Student: The target is the protein-export chaperone SecB from Flavobacteriaceae.

Target sequence: MANQASFQLNDYIFNEIMLRFDKELPKELTVDIMPSGIFHIKNNSFDLTIEFIAFKDNDTKNPFIKIKCNGNFLFQNIKSQDEIPEYFYSNSIAILFPYLRAFISVLTLQSNIPPLVLPTYNLSNLEKPLKENTTINE

Starting minibinder: SNRFRVLYDRENSLLAVFETLFDAYIAGGGTPEEFKEYVETGLLRDYYEQLSDELKDELEEYMDEYYNN

Co-folded model of the target and the binder:
Amino acid sequence: MANQASFQLNDYIFNEIMLRFDKELPKELTVDIMPSGIFHIKNNSFDLTIEFIAFKDNDTKNPFIKIKCNGNFLFQNIKSQDEIPEYFYSNSIAILFPYLRAFISVLTLQSNIPPLVLPTYNLSNLEKPLKENTTINE
Amino acid sequence: SNRFRVLYDRENSLLAVFETLFDAYIAGGGTPEEFKEYVETGLLRDYYEQLSDELKDELEEYMDEYYNN
């Protein structure tokens, strides 16, 4: 009862998309997923941003893929960051992640390279970074 | 940072793409019947037709799990 429908995804967008490669595709990639958030007191909403990069050889300056996904979530009747339910941070990531995962697969497939399918990932590891990188917009 | 290695799996990778797309379609409020029509008649039709009959059956089984949830 208490955990359901206290928030919902309103919409999402992919507002930064980069794919860069030459003919020699990497056999292994490292992926880094960096969540951040903005809580909007006035609108009772939360903008979750998930930044995704994939790179080879520890070269984060020249990634193979860089994507930003923004999801806008609406709360019911909260007035401060302290009132955000603790389960929101993990659940919002879990709600947005399928769209990011699908987008990456379609992007690589349509680029006529072997499609990238992200493995099952333990998203709970992203909860703490999200909380630490959340700010308030008044 | 959250880092992991991703190995390309060229075998069955196309099936995994369609399973991934299905999961997103369902998450967005769609149905398996709508997804199947989209796949068979839409922009990804040529990729769908590259699946063997066996892999198409596996995709059908994947989609059928929707009715068990």
């Amino acid at each position: 009862m208490a955990n359901q429908a206290s928030f919902q995804l309103n919409d999402y967008i992919f507002n930064e998309i980069m794919l860069r490669f030459d003919k020699e595709l990497p056999k292994e990639l490292t992926v880094d997923i960096m969540p951040s958030g903005i809580f909007h007191i006035k609108n009772n909403s939360f903008d979750l941003t998930i930044e995704f990069i994939a790179f080879k050889d520890n070269d984060t300056k020249n990634p193979f893929i860089k994507i930003k996904c923004n999801g806008n979530f609406l709360f019911q009747n909260i007035k401060s960051q302290d009132e955000i339910p603790e389960y929101f941070y993990s659940n919002s990531i879990a709600i947005l992640f399928p769209y990011l995962r699908a987008f990456i697969s379609v992007l690589t497939l349509q680029s006529n390279i072997p499609p990238l399918v992200l493995p099952t990932y333990n998203l709970s590891n992203l909860e703490k970074p999200l909380k630490e990188n959340t700010t308030i917009n008044e | 940072s959250n880092r992991f290695r991703v190995l390309y799996d060229r075998e069955n990778s196309l099936l995994a793409v369609f399973e991934t797309l299905f999961d997103a379609y369902i998450a967005g409020g769609g149905t398996p019947e709508e997804f199947k029509e989209y796949v068979e008649t839409g922009l990804l039709r040529d990729y769908y037709e590259q699946l063997s009959d066996e892999l198409k059956d596996e995709l059908e089984e994947y989609m059928d799990e929707y009715y068990n949830n």

All structures and binding changes here are computed, not measured. What does N2L+F4M+T20A do in the first round?

Tutor: The starting binder has no reliable placement, so the old residues have no contacts to assign. The edited design is expected to be a stronger binder and becomes the working design. On its first strand, L2 pairs backbones with target V31 and touches Y121, while M4 meets target V31, L118 and P119. In the first helix, A20 rests against target R101. Greasy side chains probably help seat the strand, though no single edit can take the credit.

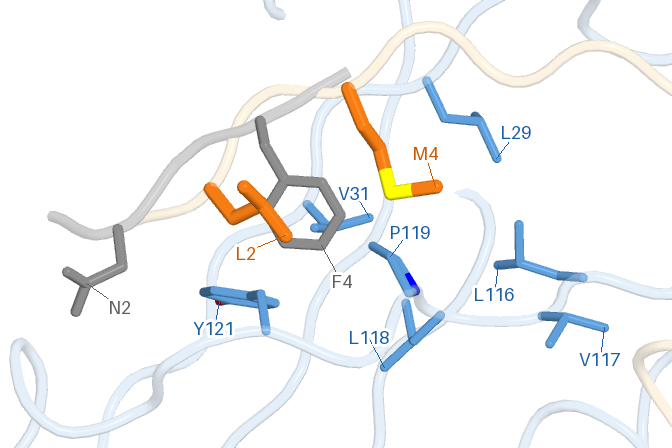
F4M and N2L near target V31, L118, P119 and Y121, with old side chains gray, new ones orange and target residues blue. Only one of the repeated predictions is pictured each time, with dashes for its possible hydrogen bonds; some don't hold up in repeat predictions, and the text doesn't count them.

Student: What about R3N+Y47I?

Tutor: R3 hydrogen-bonds to target T30 and N58, and Y47, in the third helix, lies against target L109. Predicted affinity falls, and the binder can no longer be placed with confidence. Asparagine may lack arginine's reach, and isoleucine lacks tyrosine's ring and hydroxyl.

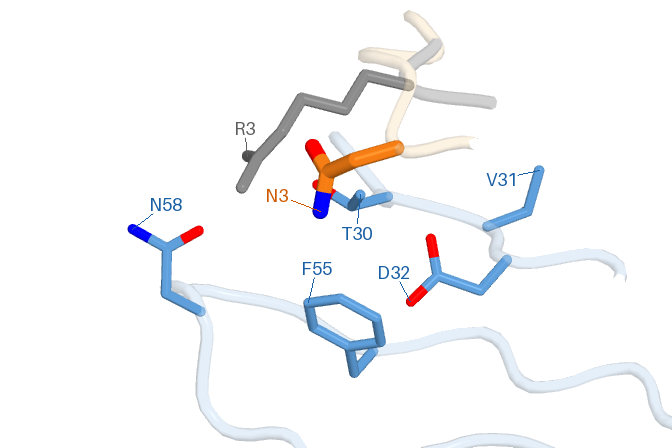
R3N overlaid on the earlier pose, near target T30, D32 and N58.

Student: And L2E+L21F?

Tutor: L2 touches target V31 and Y121, while L21, in the first helix, meets target V106. The predicted loss is large, with no dependable pose. A charge may be unwelcome among those hydrophobic neighbors, or the phenyl ring may crowd the helix.

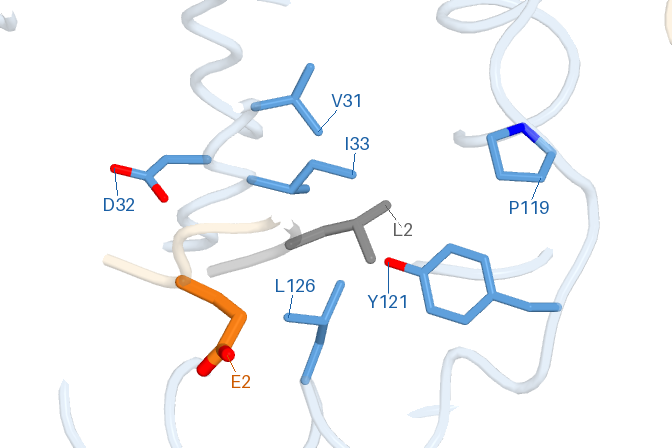
L2E overlaid on the earlier pose, near target V31, I33 and Y121.

Student: How does G28H+Y47W fare?

Tutor: The backbone of G28 hydrogen-bonds to target Y99, and Y47 contacts target L109. This variant is expected to be a much weaker binder, again without a trustworthy placement. Both edits add bulk, so crowding is plausible.

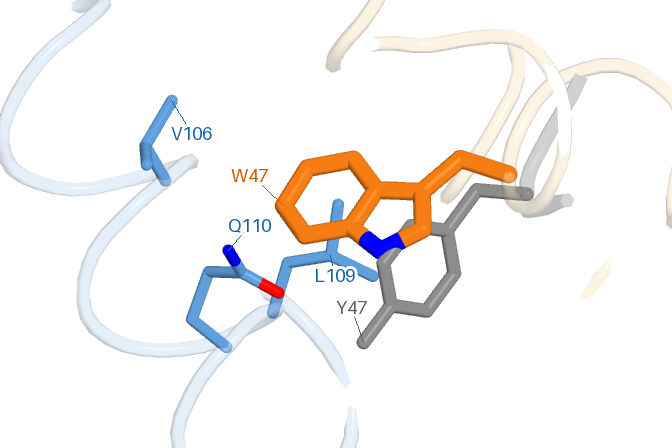
Y47W overlaid on the earlier pose, near target V106, L109 and Q110.

Student: What happens with L7P+A16G?

Tutor: L7, on the strand, has no consistent target contact, and A16, in the first helix, sits against target V117. The pair is predicted to be beneficial and is kept. P7 only grazes target K27 and E28, and G16 hardly reaches V117. Meanwhile, L2 switches its backbone pairing from target V31 to I33 and meets L126, and S1 reaches target M34. The benefit may come from this reseating of the strand.

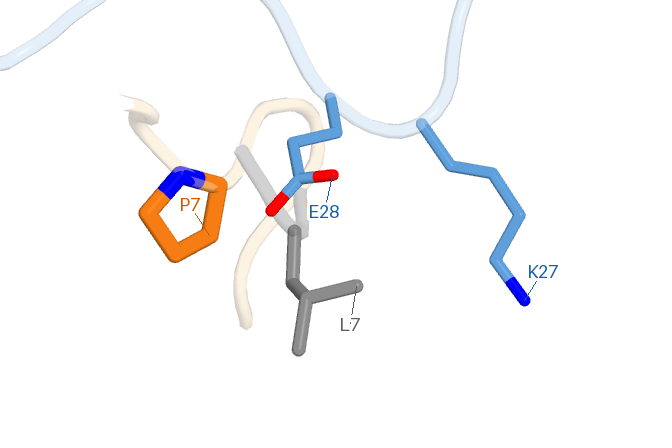
L7P beside target K27 and E28.

Student: Next comes L2M+A27F.

Tutor: L2 has those I33 and L126 contacts. A27 touches target P98, and its backbone hydrogen-bonds to target Y99. The result is a predicted loss. M2 keeps leucine's contacts, while F27 spreads over target I95, P98 and Y99, but the backbone bonds from binder positions 27 and 28 to Y99 disappear. The ring may push the helix end out of position.

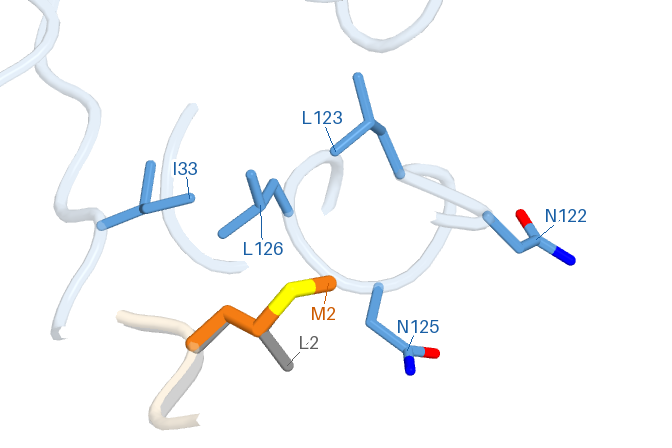
L2M near target I33 and L126.

Student: What of V6A+Y8F?

Tutor: V6 pairs backbones with target L29 and contacts V31 and P119. Y8, in the following loop, pairs with target K27, touches P26, L29, F64, P114 and L116, and hydrogen-bonds to the P114 backbone. These edits are predicted to be deleterious. Both backbone pairings survive, but A6 loses valine's packing and F8 loses target F64 and P114. Thinner hydrophobic coverage is a likely cause.

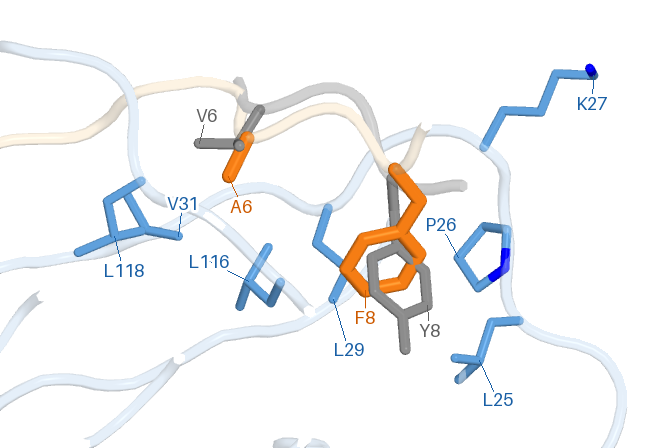
Y8F and V6A near target P26, L29, V31 and L116.

Student: And R5K+Y8L+S13N?

Tutor: R5 forms a salt bridge with target E28, Y8 has the broad contacts just described, and S13 touches target P115. Predicted affinity rises, making this the working design. K5 preserves the salt bridge, L8 retains target K27, L29 and L116, and N13 adds a hydrogen bond to the P115 backbone. That bond may contribute, and tyrosine appears dispensable at position 8 in this combination.

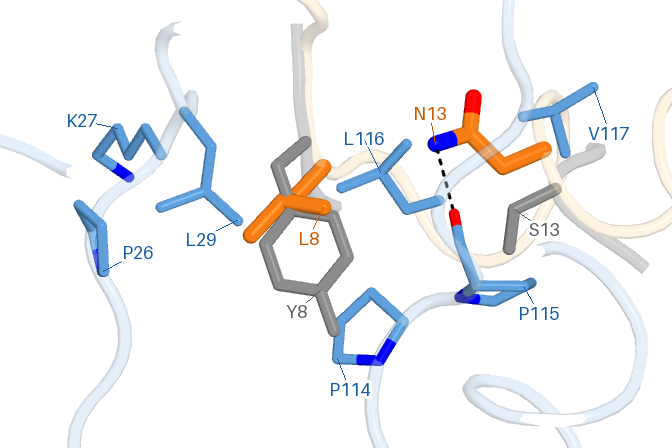
Y8L and S13N near target L29, P115 and L116.

Student: How about R3K+Y47H?

Tutor: R3 now lies against target T30 and F55 and forms a salt bridge with D32. Y47 touches target L109 and hydrogen-bonds to Q110. The change is predicted to be neutral and is not kept. K3 contacts only D32 and H47 only L109, but S1 and the L2 backbone gain hydrogen bonds to D32, perhaps compensating.

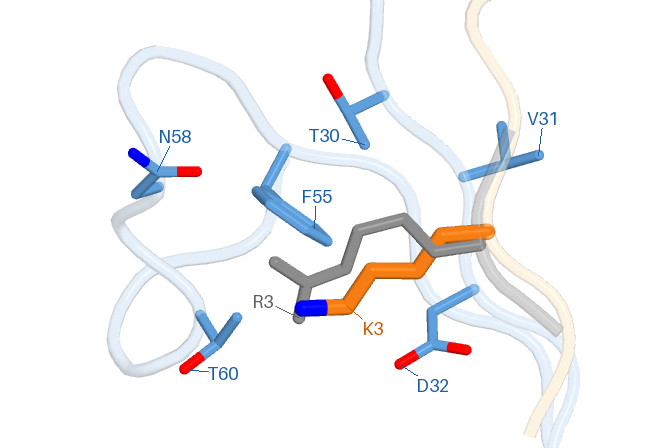
R3K near target T30, D32 and F55.

Student: What does D9N+A20G do?

Tutor: D9, in the loop, just brushes target P114, while A20 rests on target R101. This is expected to be a weaker binder. N9 remains peripheral, and G20 scarcely reaches target R101 and A102. Removing the methyl group probably costs packing, and glycine can loosen a helix.

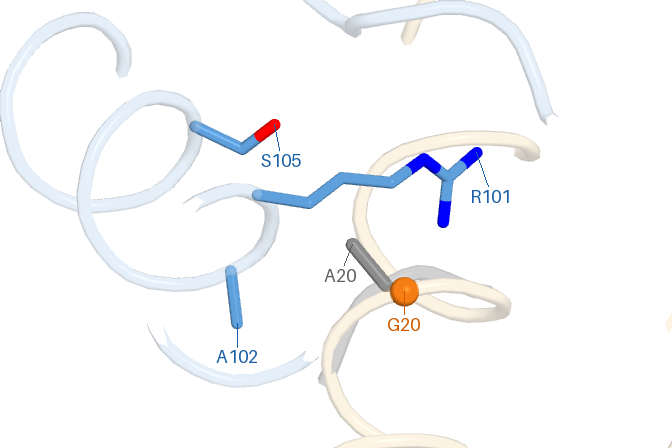
A20G near target R101, A102 and S105.

Student: Then N13T+E19Y?

Tutor: N13 both touches target P115 and bonds to its backbone, whereas E19 has only a glancing contact with target R101. Predicted affinity falls sharply. T13 keeps the hydrogen bond but loses the packing, R10 loses a bond to the target N112 backbone, and Y19 stays marginal. Threonine suits helices poorly and a negative charge near R101 is gone, but the contacts hardly explain so large a drop.

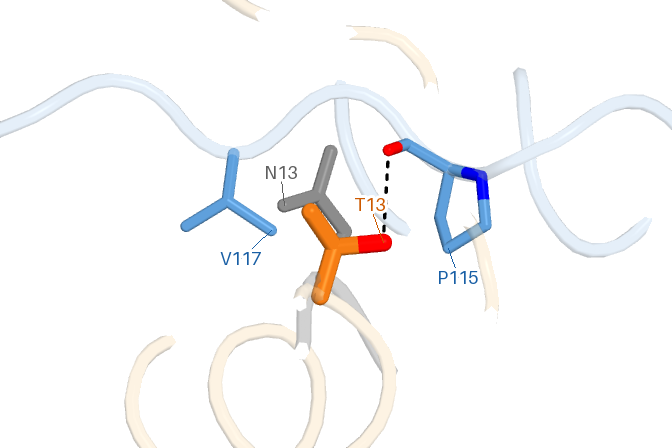
N13T beside target P115 and V117.

Student: What about L2Y+K5E+V6M?

Tutor: L2 pairs with target I33 and touches N122 and L126, K5 bridges to target E28, and V6 pairs with target L29 and touches V31 and L116. The trio is predicted to be deleterious. The pose shifts, with Y2 pairing with target V31 and M6 with K27. E5 also sits near the like-charged E28. Repulsion and the slipped strand pairing could both contribute.

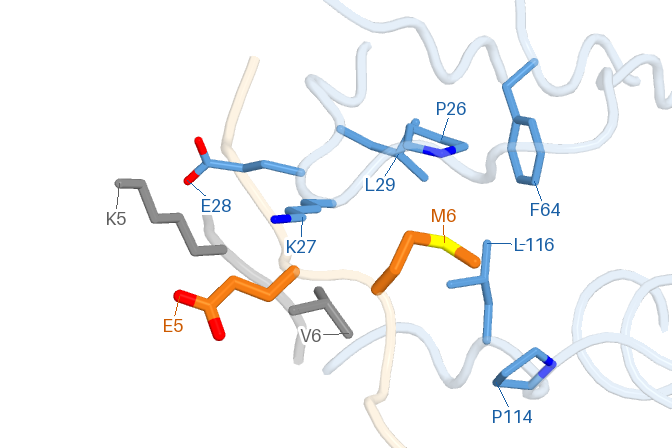
V6M and K5E near target K27, E28 and L29, with the old binder overlaid on the new pose.

Student: And K5Y+L21W+A27Y?

Tutor: K5 holds its E28 salt bridge, L21 meets target V106, and A27 bonds through its backbone to target Y99. There is a predicted loss. Y5 trades the bridge for contact with target T30, W21 still meets V106, and Y27 touches target I95 without the Y99 bond. The added rings seemingly fail to repay the lost polar interactions.

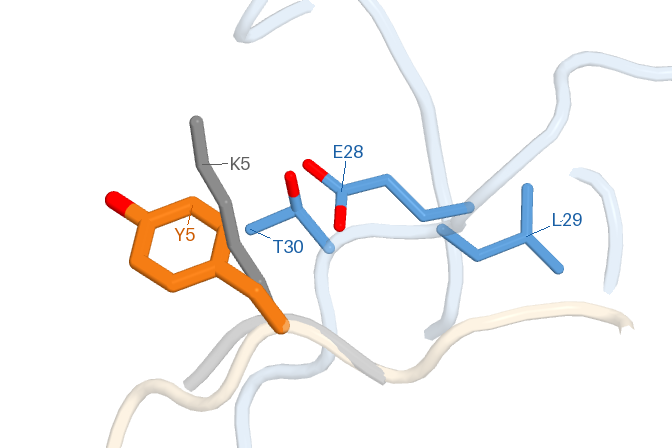
K5Y near target E28, L29 and T30.

Student: How does G28S+Q50K turn out?

Tutor: G28 has its backbone bond to target Y99, and Q50, in the third helix, has no lasting target contact. The pair brings a predicted gain and is carried forward. S28 keeps the bond, K50 makes no steady contact, and R10 loses its bond to the target N112 backbone. The contacts do not explain the gain, though serine may steady the helix end.

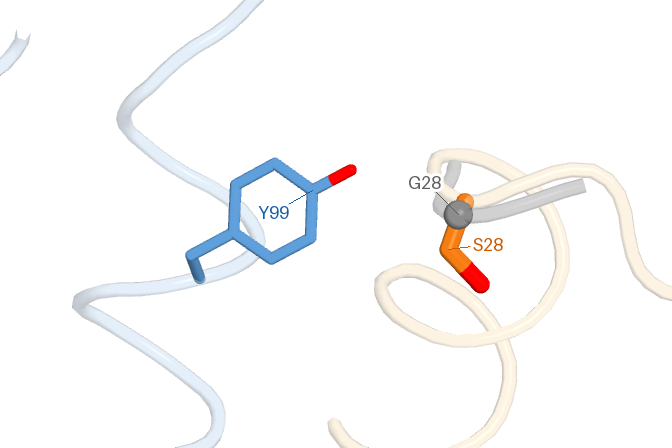
G28S beside target Y99.

Student: Next is L2M+A24L+Y47D.

Tutor: L2 engages target I33 and L126, A24 skims target P98, Y99 and A102, and Y47 lies on target L109. Predicted affinity falls. M2 and D47 keep those partners, and L24 presses against Y99 and A102, but A27 and S28 lose their backbone bonds to Y99. Leucine may wedge the helix away, and aspartate is a poor chemical match for L109.

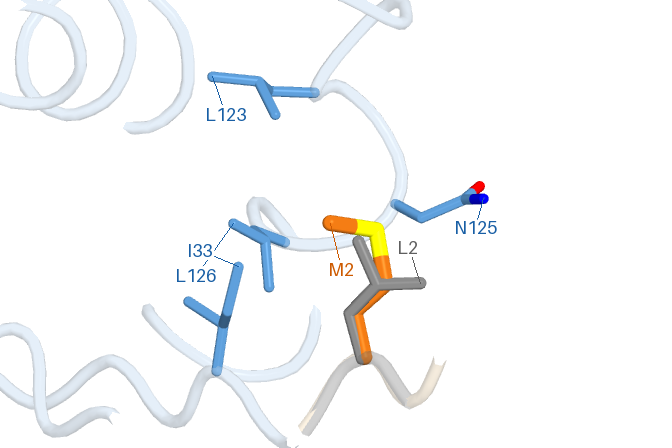
L2M near target I33, N125 and L126.

Student: What does L8H+R10F do?

Tutor: L8 pairs with target K27 and touches L29, P114 and L116, while R10, in the first helix, contacts target P114. The variant is expected to be a weaker binder. The pose moves, leaving H8 only a faint contact with P114 while F10 settles against target L109, N112, I113 and P115. L2 slips back to target V31. The more polar histidine may fail to anchor the loop, or the phenyl ring may draw the binder aside.

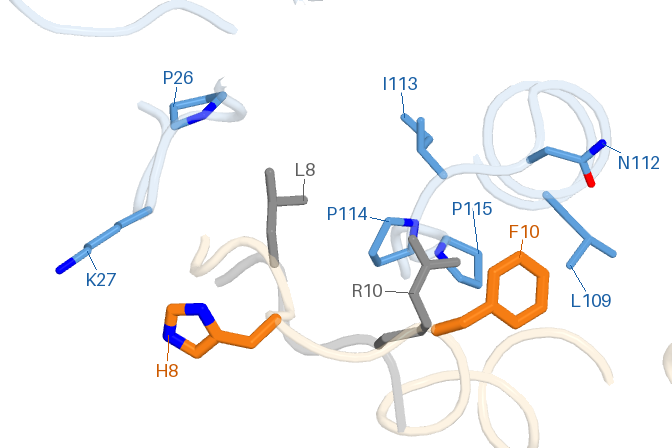
R10F and L8H near target L109, N112, P114 and P115.

Student: And L43P+S52T?

Tutor: Both residues lie in binder loops, without steady target contacts. The edits are predicted to be beneficial and join the working design. Neither P43 nor T52 gains a contact, so the interface offers no explanation. Proline might stiffen its loop.

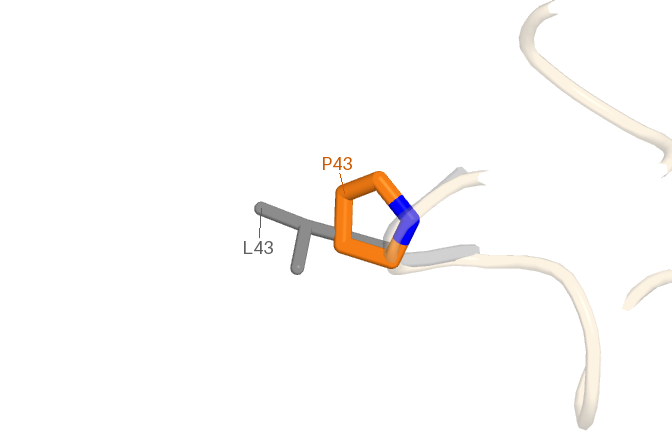
L43P, with no target residue close enough to draw.

Student: What about M63I+E65D?

Tutor: Both sit in the fourth helix and make no regular contact with the target. Predicted affinity is essentially unchanged, so the working design stays. I63 and D65 remain off the interface too, which probably explains the indifference.

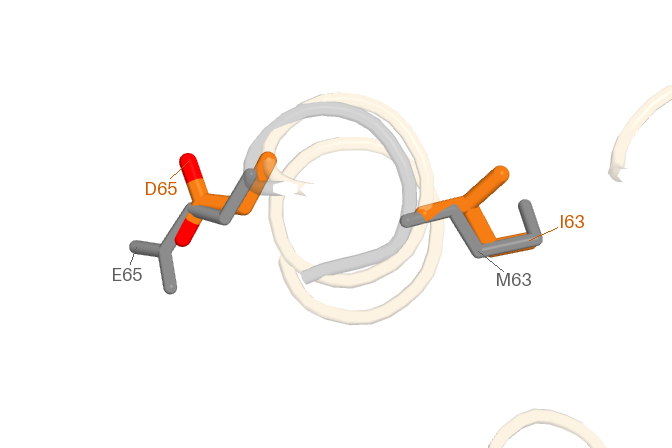
M63I and E65D, with no target residue close enough to draw.

Student: And Y25F+Y67E?

Tutor: Y25, in the first helix, and Y67, in the fourth, have no persistent target contacts. The pair is predicted to be neutral and is left out. F25 and E67 gain none either. S28 now touches target Y99 and L44 touches target Q110, apparently to little effect.

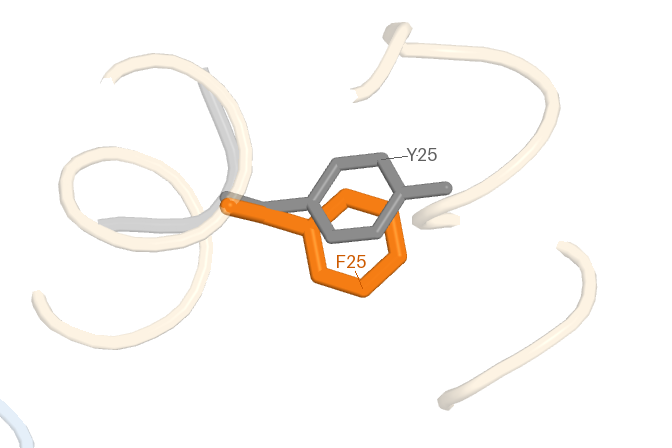
Y25F, with no target residue close enough to draw.

Student: Which design is best overall?

Tutor: The one completed by L43P+S52T, which also carries N2L+F4M+T20A, L7P+A16G, R5K+Y8L+S13N and G28S+Q50K. It is expected to be a much stronger binder than the start, and its modelled interface is confident.

Final sequence: SLRMKVPLDRENNLLGVFEALFDAYIASGGTPEEFKEYVETGPLRDYYEKLTDELKDELEEYMDEYYNN

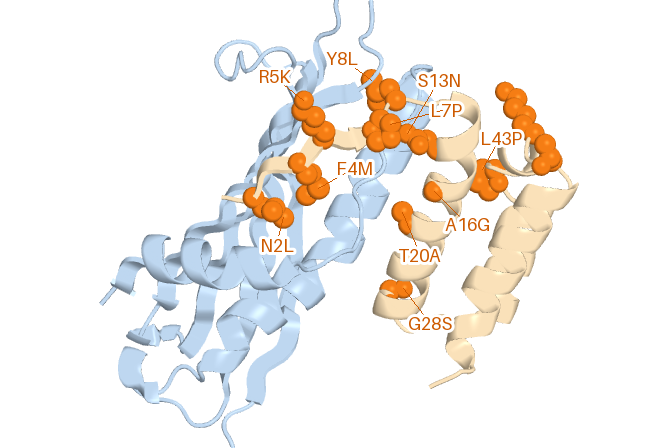
The final complex, with the target pale blue, the binder pale orange and side chains that differ from the start as orange spheres.

Student: So what does this target want from a binder?

Tutor: The predictions favor a strand and loop that pair backbones with target I33, V31, L29 and K27 through binder positions 2, 4, 6 and 8. Those positions suit hydrophobic side chains, here leucine, methionine, valine and leucine. Between them, positive residues at 3 and 5 face target D32 and E28.

Along the binder's first helix, they favor N13 bonding to target P115, V17 against S105 and P115, L21 against V106, and A20 and D23 beside R101, the aspartate forming a salt bridge. Small residues at 24, 27 and 28 appear to preserve the backbone bonds to target Y99. Farther on, Y47 meets target L109 and Q110.

The predictions argue against negative charge at binder positions 2 and 5, trimming 6 or 20, threonine at 13, a polar residue at 8, and bulk at 21, 24, 27 or 28. Since edits always came in groups, each of these preferences remains an inference.